# Nanobody mutants against coenzyme PQQ synthesis D from Micromonosporaceae

Target sequence: MRVRLEQGIVARVTRNGQLELISERSGLRYRFGATAAAMWIALQQQGGSLEQAAGVLAWQWSADPVATRRDFDVWLEDMLRAGLVRVE

Starting nanobody (VHH), numbered sequentially along the chain: QVQLVETGGGLVQPGGSLKLSCAASGSIFSKYIMGWYRQAPGKQRELVATMISSDITASEDSVKGRFTISRDNAKNTVYLQMNSLKPEDTAVYYCNAAKGLKSPNQYWGQGTQVTVSS

Predicted starting complex, target first:
């Protein structure tokens, strides 16, 4: 499973390190807290692979891999419902 | 049935603060994106702030840094803290619940009037 930005969505990192996604269609700016941003960044580092990104974060956080994957799945559902990403 | 009840509107002076509340049925909070819209006389209803999740929010630029959306899951309530209010913030504020931001399945509260005037 690979996750990509939806068409018309642009990702930015502000100078203070905050992740924003911007919808060109609506003009809305989506601000990401630290956990949601880490999930997005891990996805980019893993070429959009949800499985690999969840594994990397579980390792980096010394967290339960099953719980980390569940949190990632919830995050993905939120991103899909907001129209920010698509799944290939 | 989904029911949304807004409270907290009123008259305040410029620079003042208000906190809006929207009580929702409990099933909404697991499945719906909650948000606040406003409509000034003669203008289109516009999104003010929305909570995609506890860690992902969106807002329009004109209220960035002044308005904060938050939620209390135990009370099934979403809030809009409005600080540094300006006369141009005068509008009817509506609570909204939607399955997705582009979804036709949306629910609206009755609205609460906010008036910012000296």
């Amino acid at each position: 499973m690979r996750v990509r930005l939806e068409q018309g969505i642009v990702a930015r990192v502000t100078r203070n390190g905050q992740l924003e996604l911007i919808s060109e269609r609506s003009g809305l700016r989506y601000r990401f807290g630290a956990t949601a941003a880490a999930m997005w960044i891990a996805l980019q580092q893993q070429g959009g692979s949800l499985e690999q990104a969840a594994g990397v974060l579980a390792w980096q956080w010394s967290a339960d891999p099953v719980a980390t994957r569940r949190d990632f799945d919830v995050w993905l559902e939120d991103m899909l419902r907001a129209g920010l990403v698509r799944v290939e | 049935q989904v029911q949304l009840v807004e409270t907290g509107g009123g008259l305040v002076q410029p620079g003042g603060s208000l906190k809006l509340s929207c009580a929702a049925s409990g099933s909404i909070f697991s499945k719906y994106i909650m948000g606040w819209y406003r409509q000034a006389p003669g203008k289109q209803r516009e999104l003010v702030a929305t909570m995609i999740s506890s860690d992902i929010t969106a807002s329009e630029d004109s209220v960035k840094g002044r308005f904060t959306i938050s939620r209390d899951n135990a009370k099934n309530t979403v809030y809009l803290q409005m600080n540094s209010l300006k006369p141009e913030d005068t509008a009817v504020y509506y609570c909204n619940a939607a399955k997705g931001l582009k979804s036709p399945n949306q629910y609206w509260g009755q609205g609460t009037q906010v008036t910012v005037s000296s």

Every structure and binding effect described here is a computational prediction rather than a measurement.

## CDR1 and CDR2 contacts

The predicted effect of K31->R + K102->R on binding is neutral. In CDR1, the new arginine keeps the lysine's hydrogen bond to target R81, made through backbone, and adds a salt bridge to target E77. Binder position 102, in CDR3, makes no lasting contact either way. The added bridge brings no clear benefit, and the starting design remains the running best.

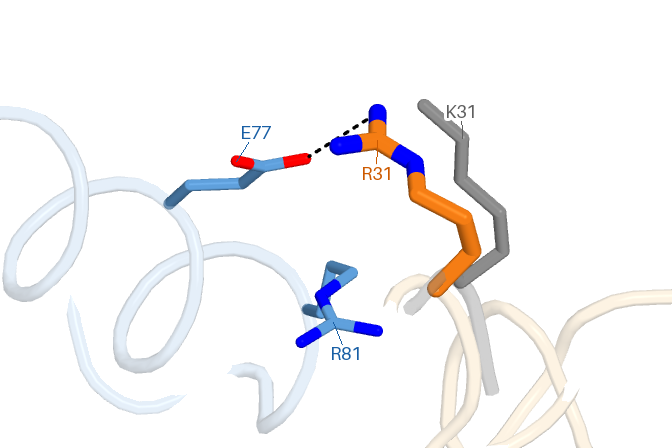
Binder K31->R beside target E77 and R81, with the old side chain gray, the new one orange and target residues blue. These views use one predicted model apiece and draw its polar contacts as dashes; the discussion ignores those that don't recur across predictions.

I52->W + S59->N, both in CDR2, is a large predicted loss for binding. Tryptophan keeps the isoleucine's contacts with target Y30, D78 and A82 and reaches M79, while N59 retains the backbone pairing with target R29. Binder S54 gains contacts, but binder K31 and I33 lose target R81, suggesting that the bulky ring displaces the nanobody.

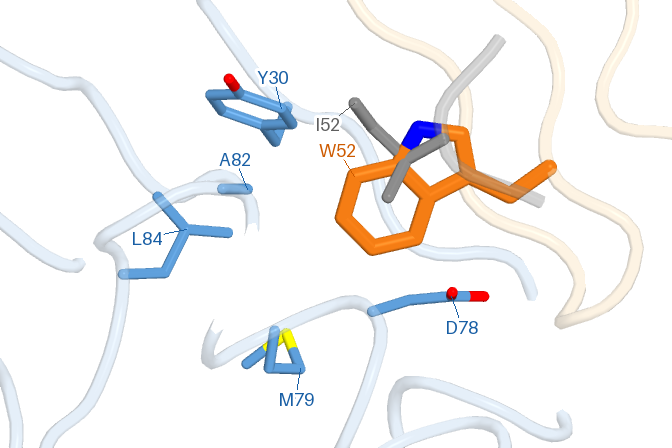
Binder I52->W with target Y30, D78, M79, A82 and L84.

K31->R + D55->G in the binder sharply weakens predicted binding, and no reliable pose emerges. D55, in CDR2, normally hydrogen-bonds to the backbone of target G33, T35 and A36, where a helix begins. A carboxylate suits the exposed amides of such a site, and glycine has no side chain to offer them. Since K31->R was tolerated earlier, D55->G is the likelier cause.

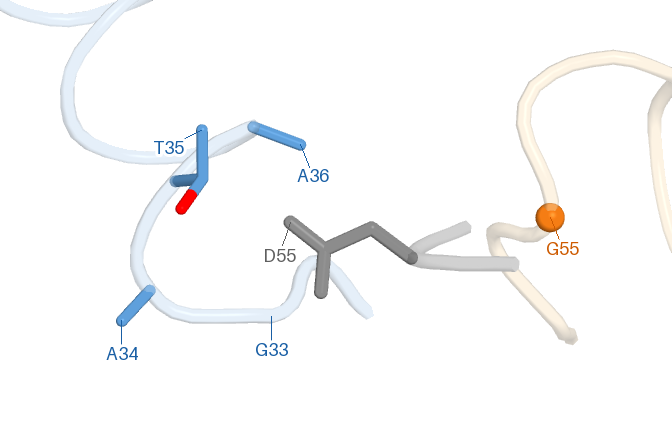
Binder D55->G near target G33 to A36, with the mutant laid onto the earlier design's pose.

A58->E + S59->Q is flagged as a possible large affinity loss, with the binder's placement uncertain. In the running best, A58 rests against target Y30 and S59 pairs with the backbone of target R29. A charged side chain may fit poorly beside that ring, although the mutations cannot be separated.

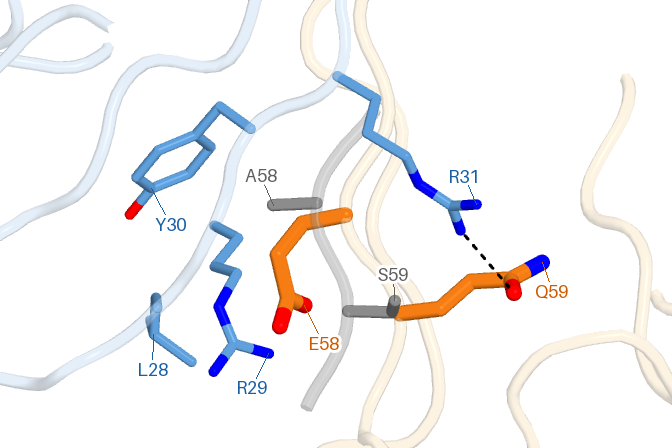
Binder A58->E + S59->Q along target L28, R29, Y30 and R31.

In silico, K31->R + I56->A should lower affinity greatly, and the complex cannot be modelled with confidence. I56, in CDR2, supplies hydrophobic contact with target F32 and A36. Alanine probably leaves that surface poorly covered, a more plausible explanation than the previously tolerated arginine.

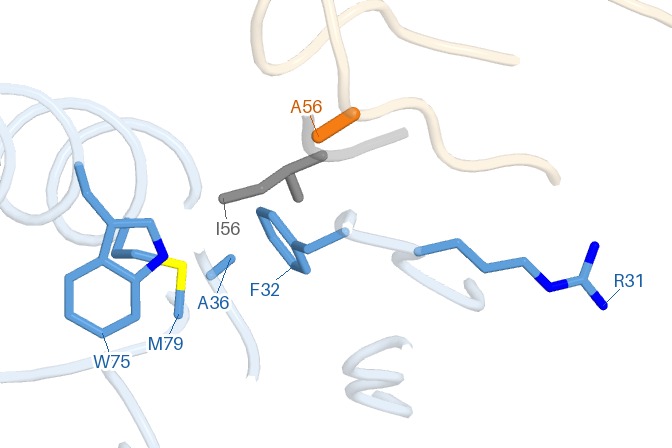
Binder I56->A with target F32, A36, W75 and M79.

The computed effect of I52->V + A58->V on binding is detrimental. V52 touches the same target residues as isoleucine, and V58 adds target L28 to its Y30 contact. However, target R29 loses both its backbone pairing with binder S59 and its salt bridge with framework D61. The branched side chain at 58 may push the paired strands apart.

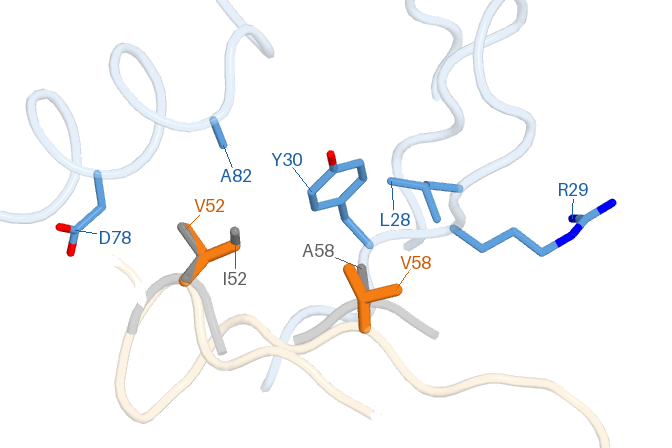
Binder I52->V + A58->V with target L28, R29, Y30, D78 and A82.

I52->R + K102->I is a large predicted loss for binding and yields no trustworthy pose. Binder K102 had no stable contact to lose, whereas I52 sat among target Y30, D78 and A82. Despite the nearby aspartate, this site probably accommodates a long, charged side chain poorly.

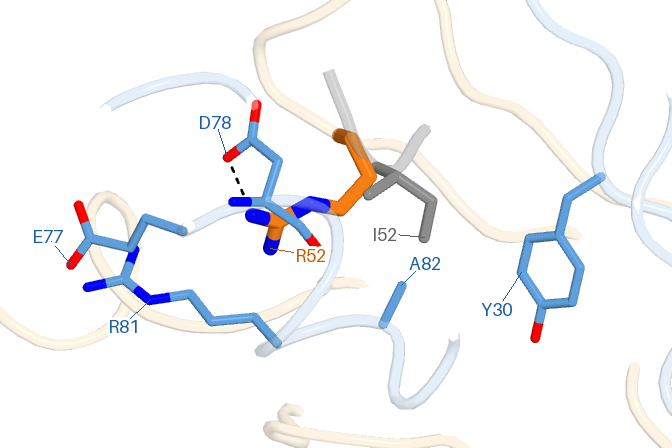
Binder I52->R with target Y30, E77, D78, R81 and A82.

## The target's helix start and neighboring strand

D55->W + G100->Q in the binder greatly weakens predicted binding. Tryptophan keeps the backbone pairing with target G33 and lies against target A36, M39, D71 and W75, but gives up the aspartate's other hydrogen bonds. Binder S53 and I56 shift to new partners, while CDR3 position 100 still only grazes target R81. The broader contact apparently cannot replace a carboxylate at the helix start.

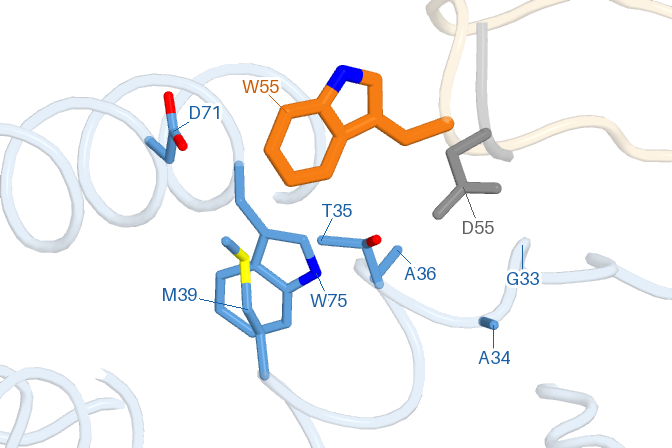
Binder D55->W with target G33 to A36, M39, D71 and W75.

D55->E + G100->A is flagged as a possible affinity gain. Glutamate preserves the pairing with target G33 and the hydrogen bonds to the T35 and A36 backbone, and now also rests against T35. Alanine makes firmer contact with target R81 than glycine did, and binder K99 gains a hydrogen bond to R81 through backbone. Either mutation could be responsible, and both pass into the new running best.

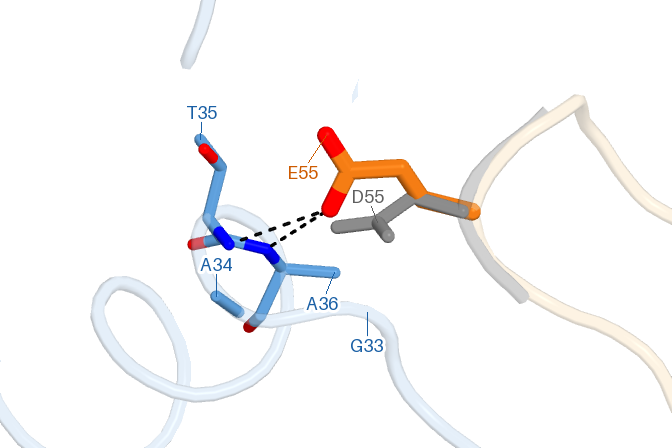
Binder D55->E at target G33, A34, T35 and A36.

In silico, E55->M + A58->I should lower affinity substantially, leaving no dependable pose. Methionine has roughly the reach of glutamate but lacks the carboxylate that engages the target's helix start. Isoleucine adds bulk beside target Y30, where valine accompanied disrupted strand pairing. Both may contribute.

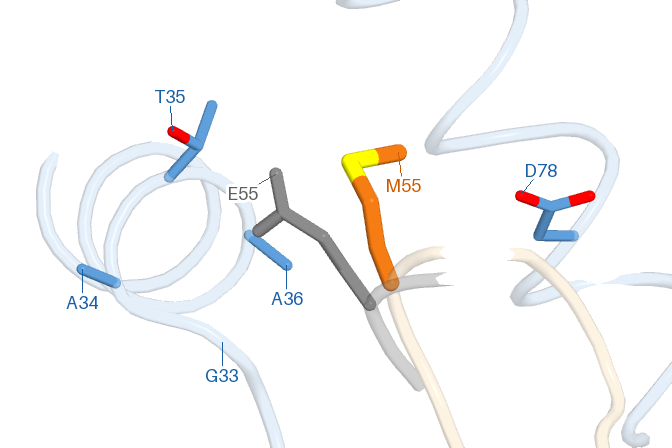
Binder E55->M with target G33 to A36 and D78.

The predicted effect of I56->A + K99->L on binding is strongly detrimental, and the binding geometry is unresolved. Binder I56 had contacted target F32 and A36, and K99 had hydrogen-bonded to target R81. The recurrence of a large loss with A56, beside a different partner mutation, supports a need for hydrophobic bulk there.

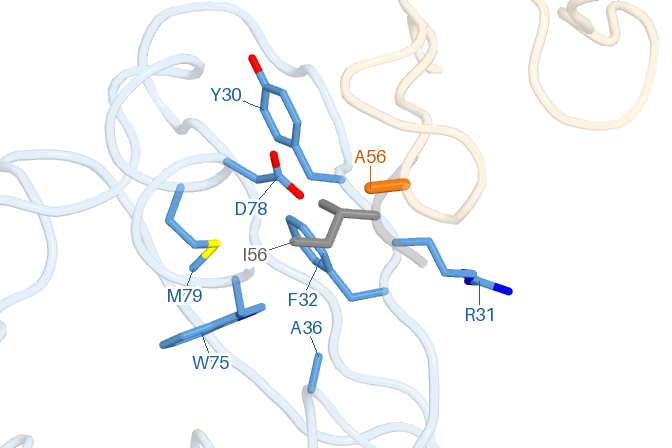
Binder I56->A with target Y30, F32, A36, W75 and M79.

S59->G + L101->I is a predicted loss for binding. Both positions keep their backbone pairings, with target R29 and R81 respectively. In CDR3, however, isoleucine touches target A82 without reaching Y30 as leucine did. That missing contact may matter, as may the flexibility glycine brings to the paired strand.

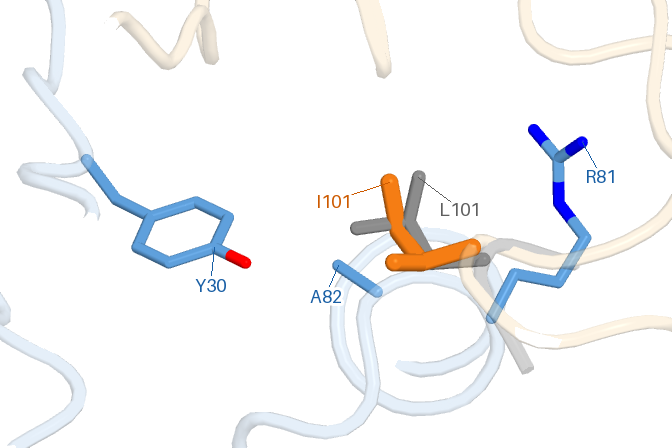
Binder L101->I with target Y30, R81 and A82.

I56->E + K102->N in the binder severely weakens predicted binding, and the nanobody cannot be placed reliably. Because K102 had no persistent partner, suspicion falls on position 56. Glutamate puts a charge where isoleucine met target F32 and A36, again consistent with a hydrophobic requirement.

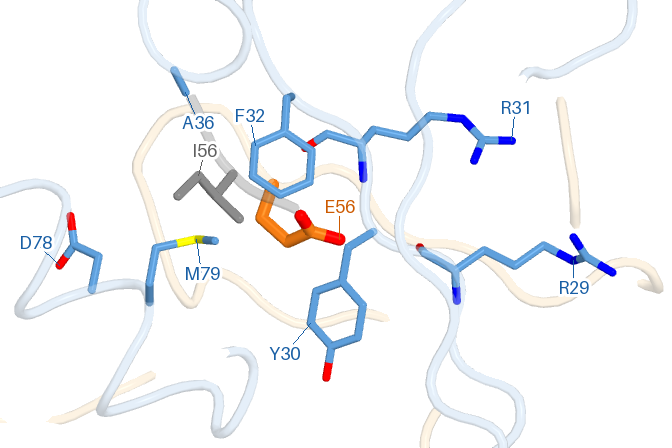
Binder I56->E near target F32, A36, D78 and M79, with the mutant laid onto the earlier design's pose.

## CDR1 and CDR3 around target R81

Y32->F + I33->V, both in CDR1, is flagged as a possible affinity loss. Binder position 32 only brushes target R81 with either ring. Valine retreats from the contact isoleucine made with R81, and binder K99 loses its hydrogen bond there. The shorter side chain seems to leave this arginine less supported.

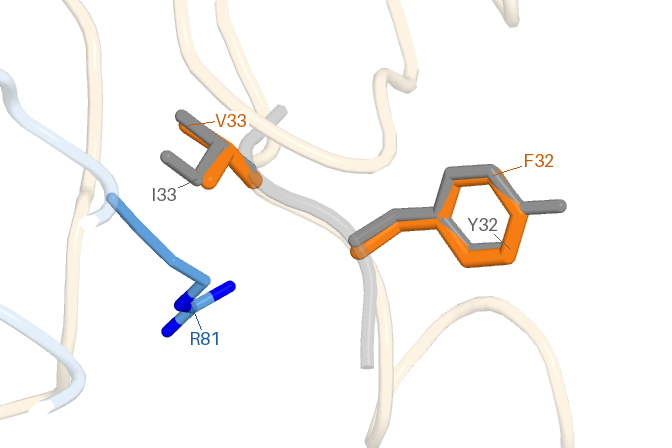
Binder Y32->F + I33->V beside target R81.

In silico, Y32->E + I33->P should lower affinity considerably. Binder E32 finds no steady partner, and P33 scarcely reaches target R81. The binder also loses the contacts of K31 with R81, I52 with D78 and L101 with Y30. Proline may distort the loop, which would explain such widespread changes.

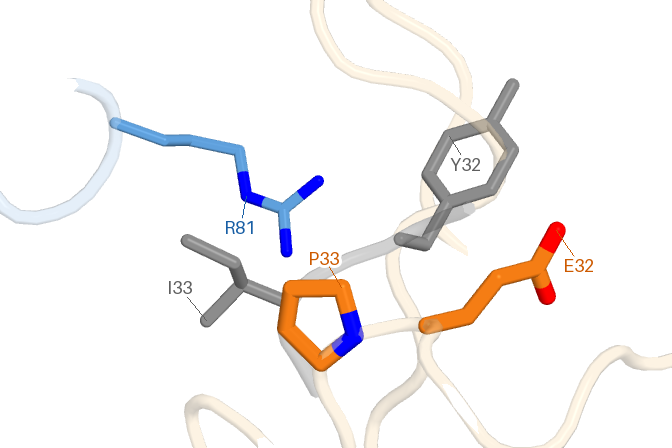
Binder Y32->E + I33->P beside target R81.

The modelled effect of I33->Y + A100->Q on binding is detrimental. Tyrosine maintains contact with target R81 and adds a hydrogen bond, but glutamine abandons the contact alanine made there. Binder K31 and K99 lose their bonds to R81, and I52 leaves target D78, while binder E60 picks up target L28. Either larger side chain could be rearranging this region.

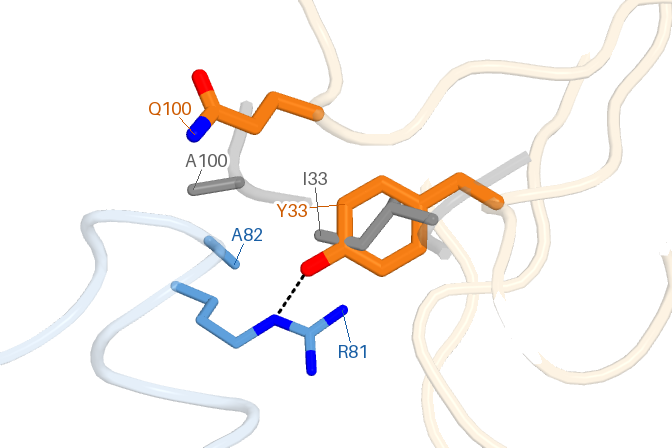
Binder I33->Y + A100->Q with target R81 and A82.

I33->F + K102->Y is a predicted gain for binding. Phenylalanine lies against target R81, as isoleucine did, and extends to A82. Y102 lightly touches target S26 and L28, where lysine had no steady partner. A flat, nonpolar ring plausibly suits the arginine and alanine surface, although neither mutation is isolated. Both join the running best.

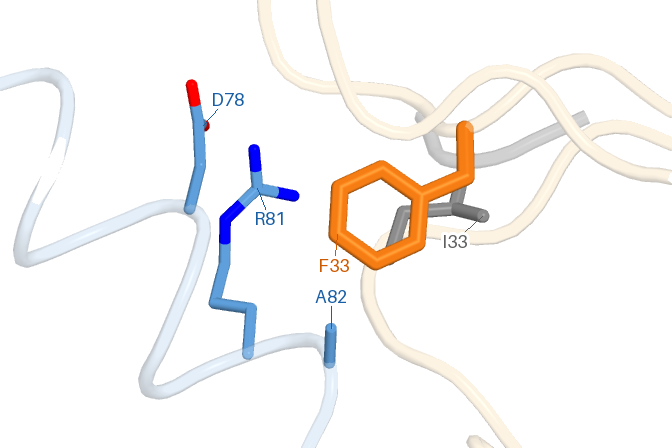
Binder I33->F with target D78, R81 and A82.

K31->R + K99->E in the binder strengthens predicted binding. Binder R31 keeps the hydrogen bond to target R81 and forms salt bridges with target E77 and D78, despite approaching the positive charge of R81. E99 retains the lysine's bond to R81 and may ease local repulsion. K31->R appeared earlier in a neutral mutant, so the gain may depend on E99 or the intervening mutations. This mutant becomes the running best.

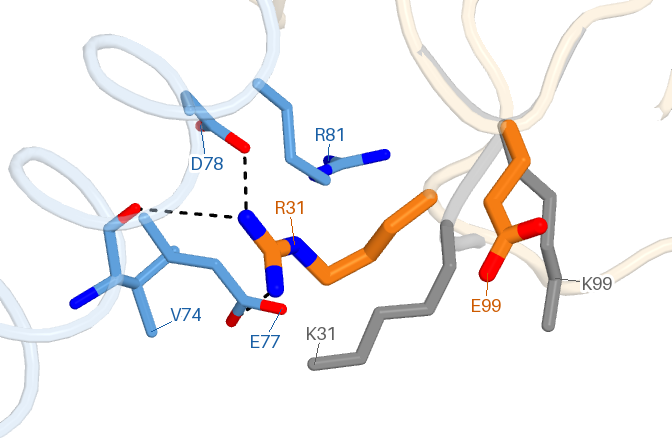
Binder K31->R + K99->E with target V74, E77, D78 and R81.

R31->L + Y32->Q is flagged as a possible large affinity loss. Leucine forfeits both salt bridges and the bond to target R81, while binder Q32 only skims target D78 and R81. Binder E99 also loses its hydrogen bond. The charged face of this helix appears poorly suited to a nonpolar residue at 31, though removing the tyrosine may also contribute.

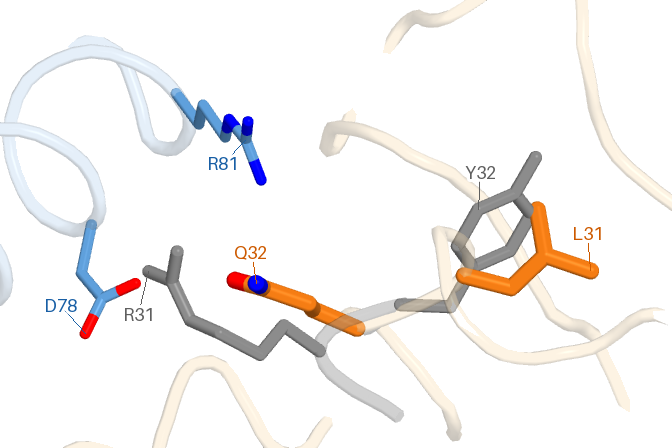
Binder R31->L + Y32->Q near target D78 and R81, with the old binder laid onto the new pose.

## The interface as a whole

The best design overall carries K31->R + I33->F + D55->E + K99->E + G100->A + K102->Y. It is predicted to bind far better than the starting nanobody, with a confidently modelled interface.

Final sequence: QVQLVETGGGLVQPGGSLKLSCAASGSIFSRYFMGWYRQAPGKQRELVATMISSEITASEDSVKGRFTISRDNAKNTVYLQMNSLKPEDTAVYYCNAAEALYSPNQYWGQGTQVTVSS

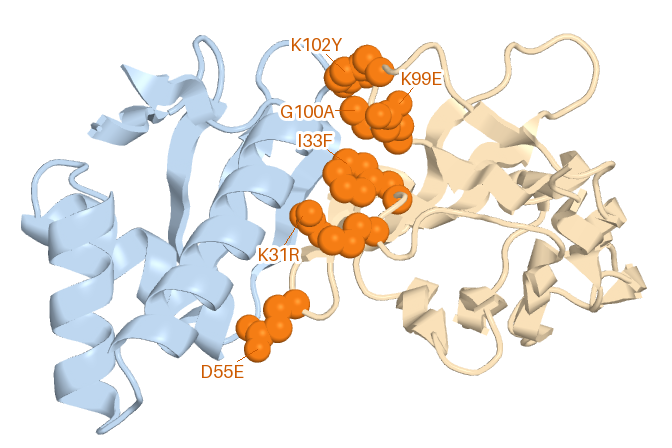
The final complex, with the target pale blue, the binder pale orange and side chains that differ from the start shown as orange spheres.

The predictions favor a CDR2 that follows the target's strand and caps the adjoining helix. Binder T57 and S59 pair with the backbone of target R31 and R29, flanked by framework L47 against target L28 and D61 bridging to R29. Position 55 favors a carboxylate for target G33 to A36, with glutamate in the best design. Isoleucine suits positions 52 and 56, and a small alanine suits 58 beside target Y30.

Around target R81, the predictions favor arginine at binder 31 to reach E77 and D78, together with glutamate at 99. Phenylalanine at 33, alanine at 100 and leucine at 101 supply nonpolar contact across target R81, A82 and Y30. Tyrosine at 102 is peripheral, and its own contribution is uncertain.

Because the mutations come in pairs, individual preferences remain inferences. The predictions disfavor removing the acid at binder 55, shrinking or charging 56, resizing 52, enlarging 58 or 100, and placing valine or proline at 33. New contacts are not expected to help when they cost the strand pairing, the helix cap or the hydrogen bonds to target R81.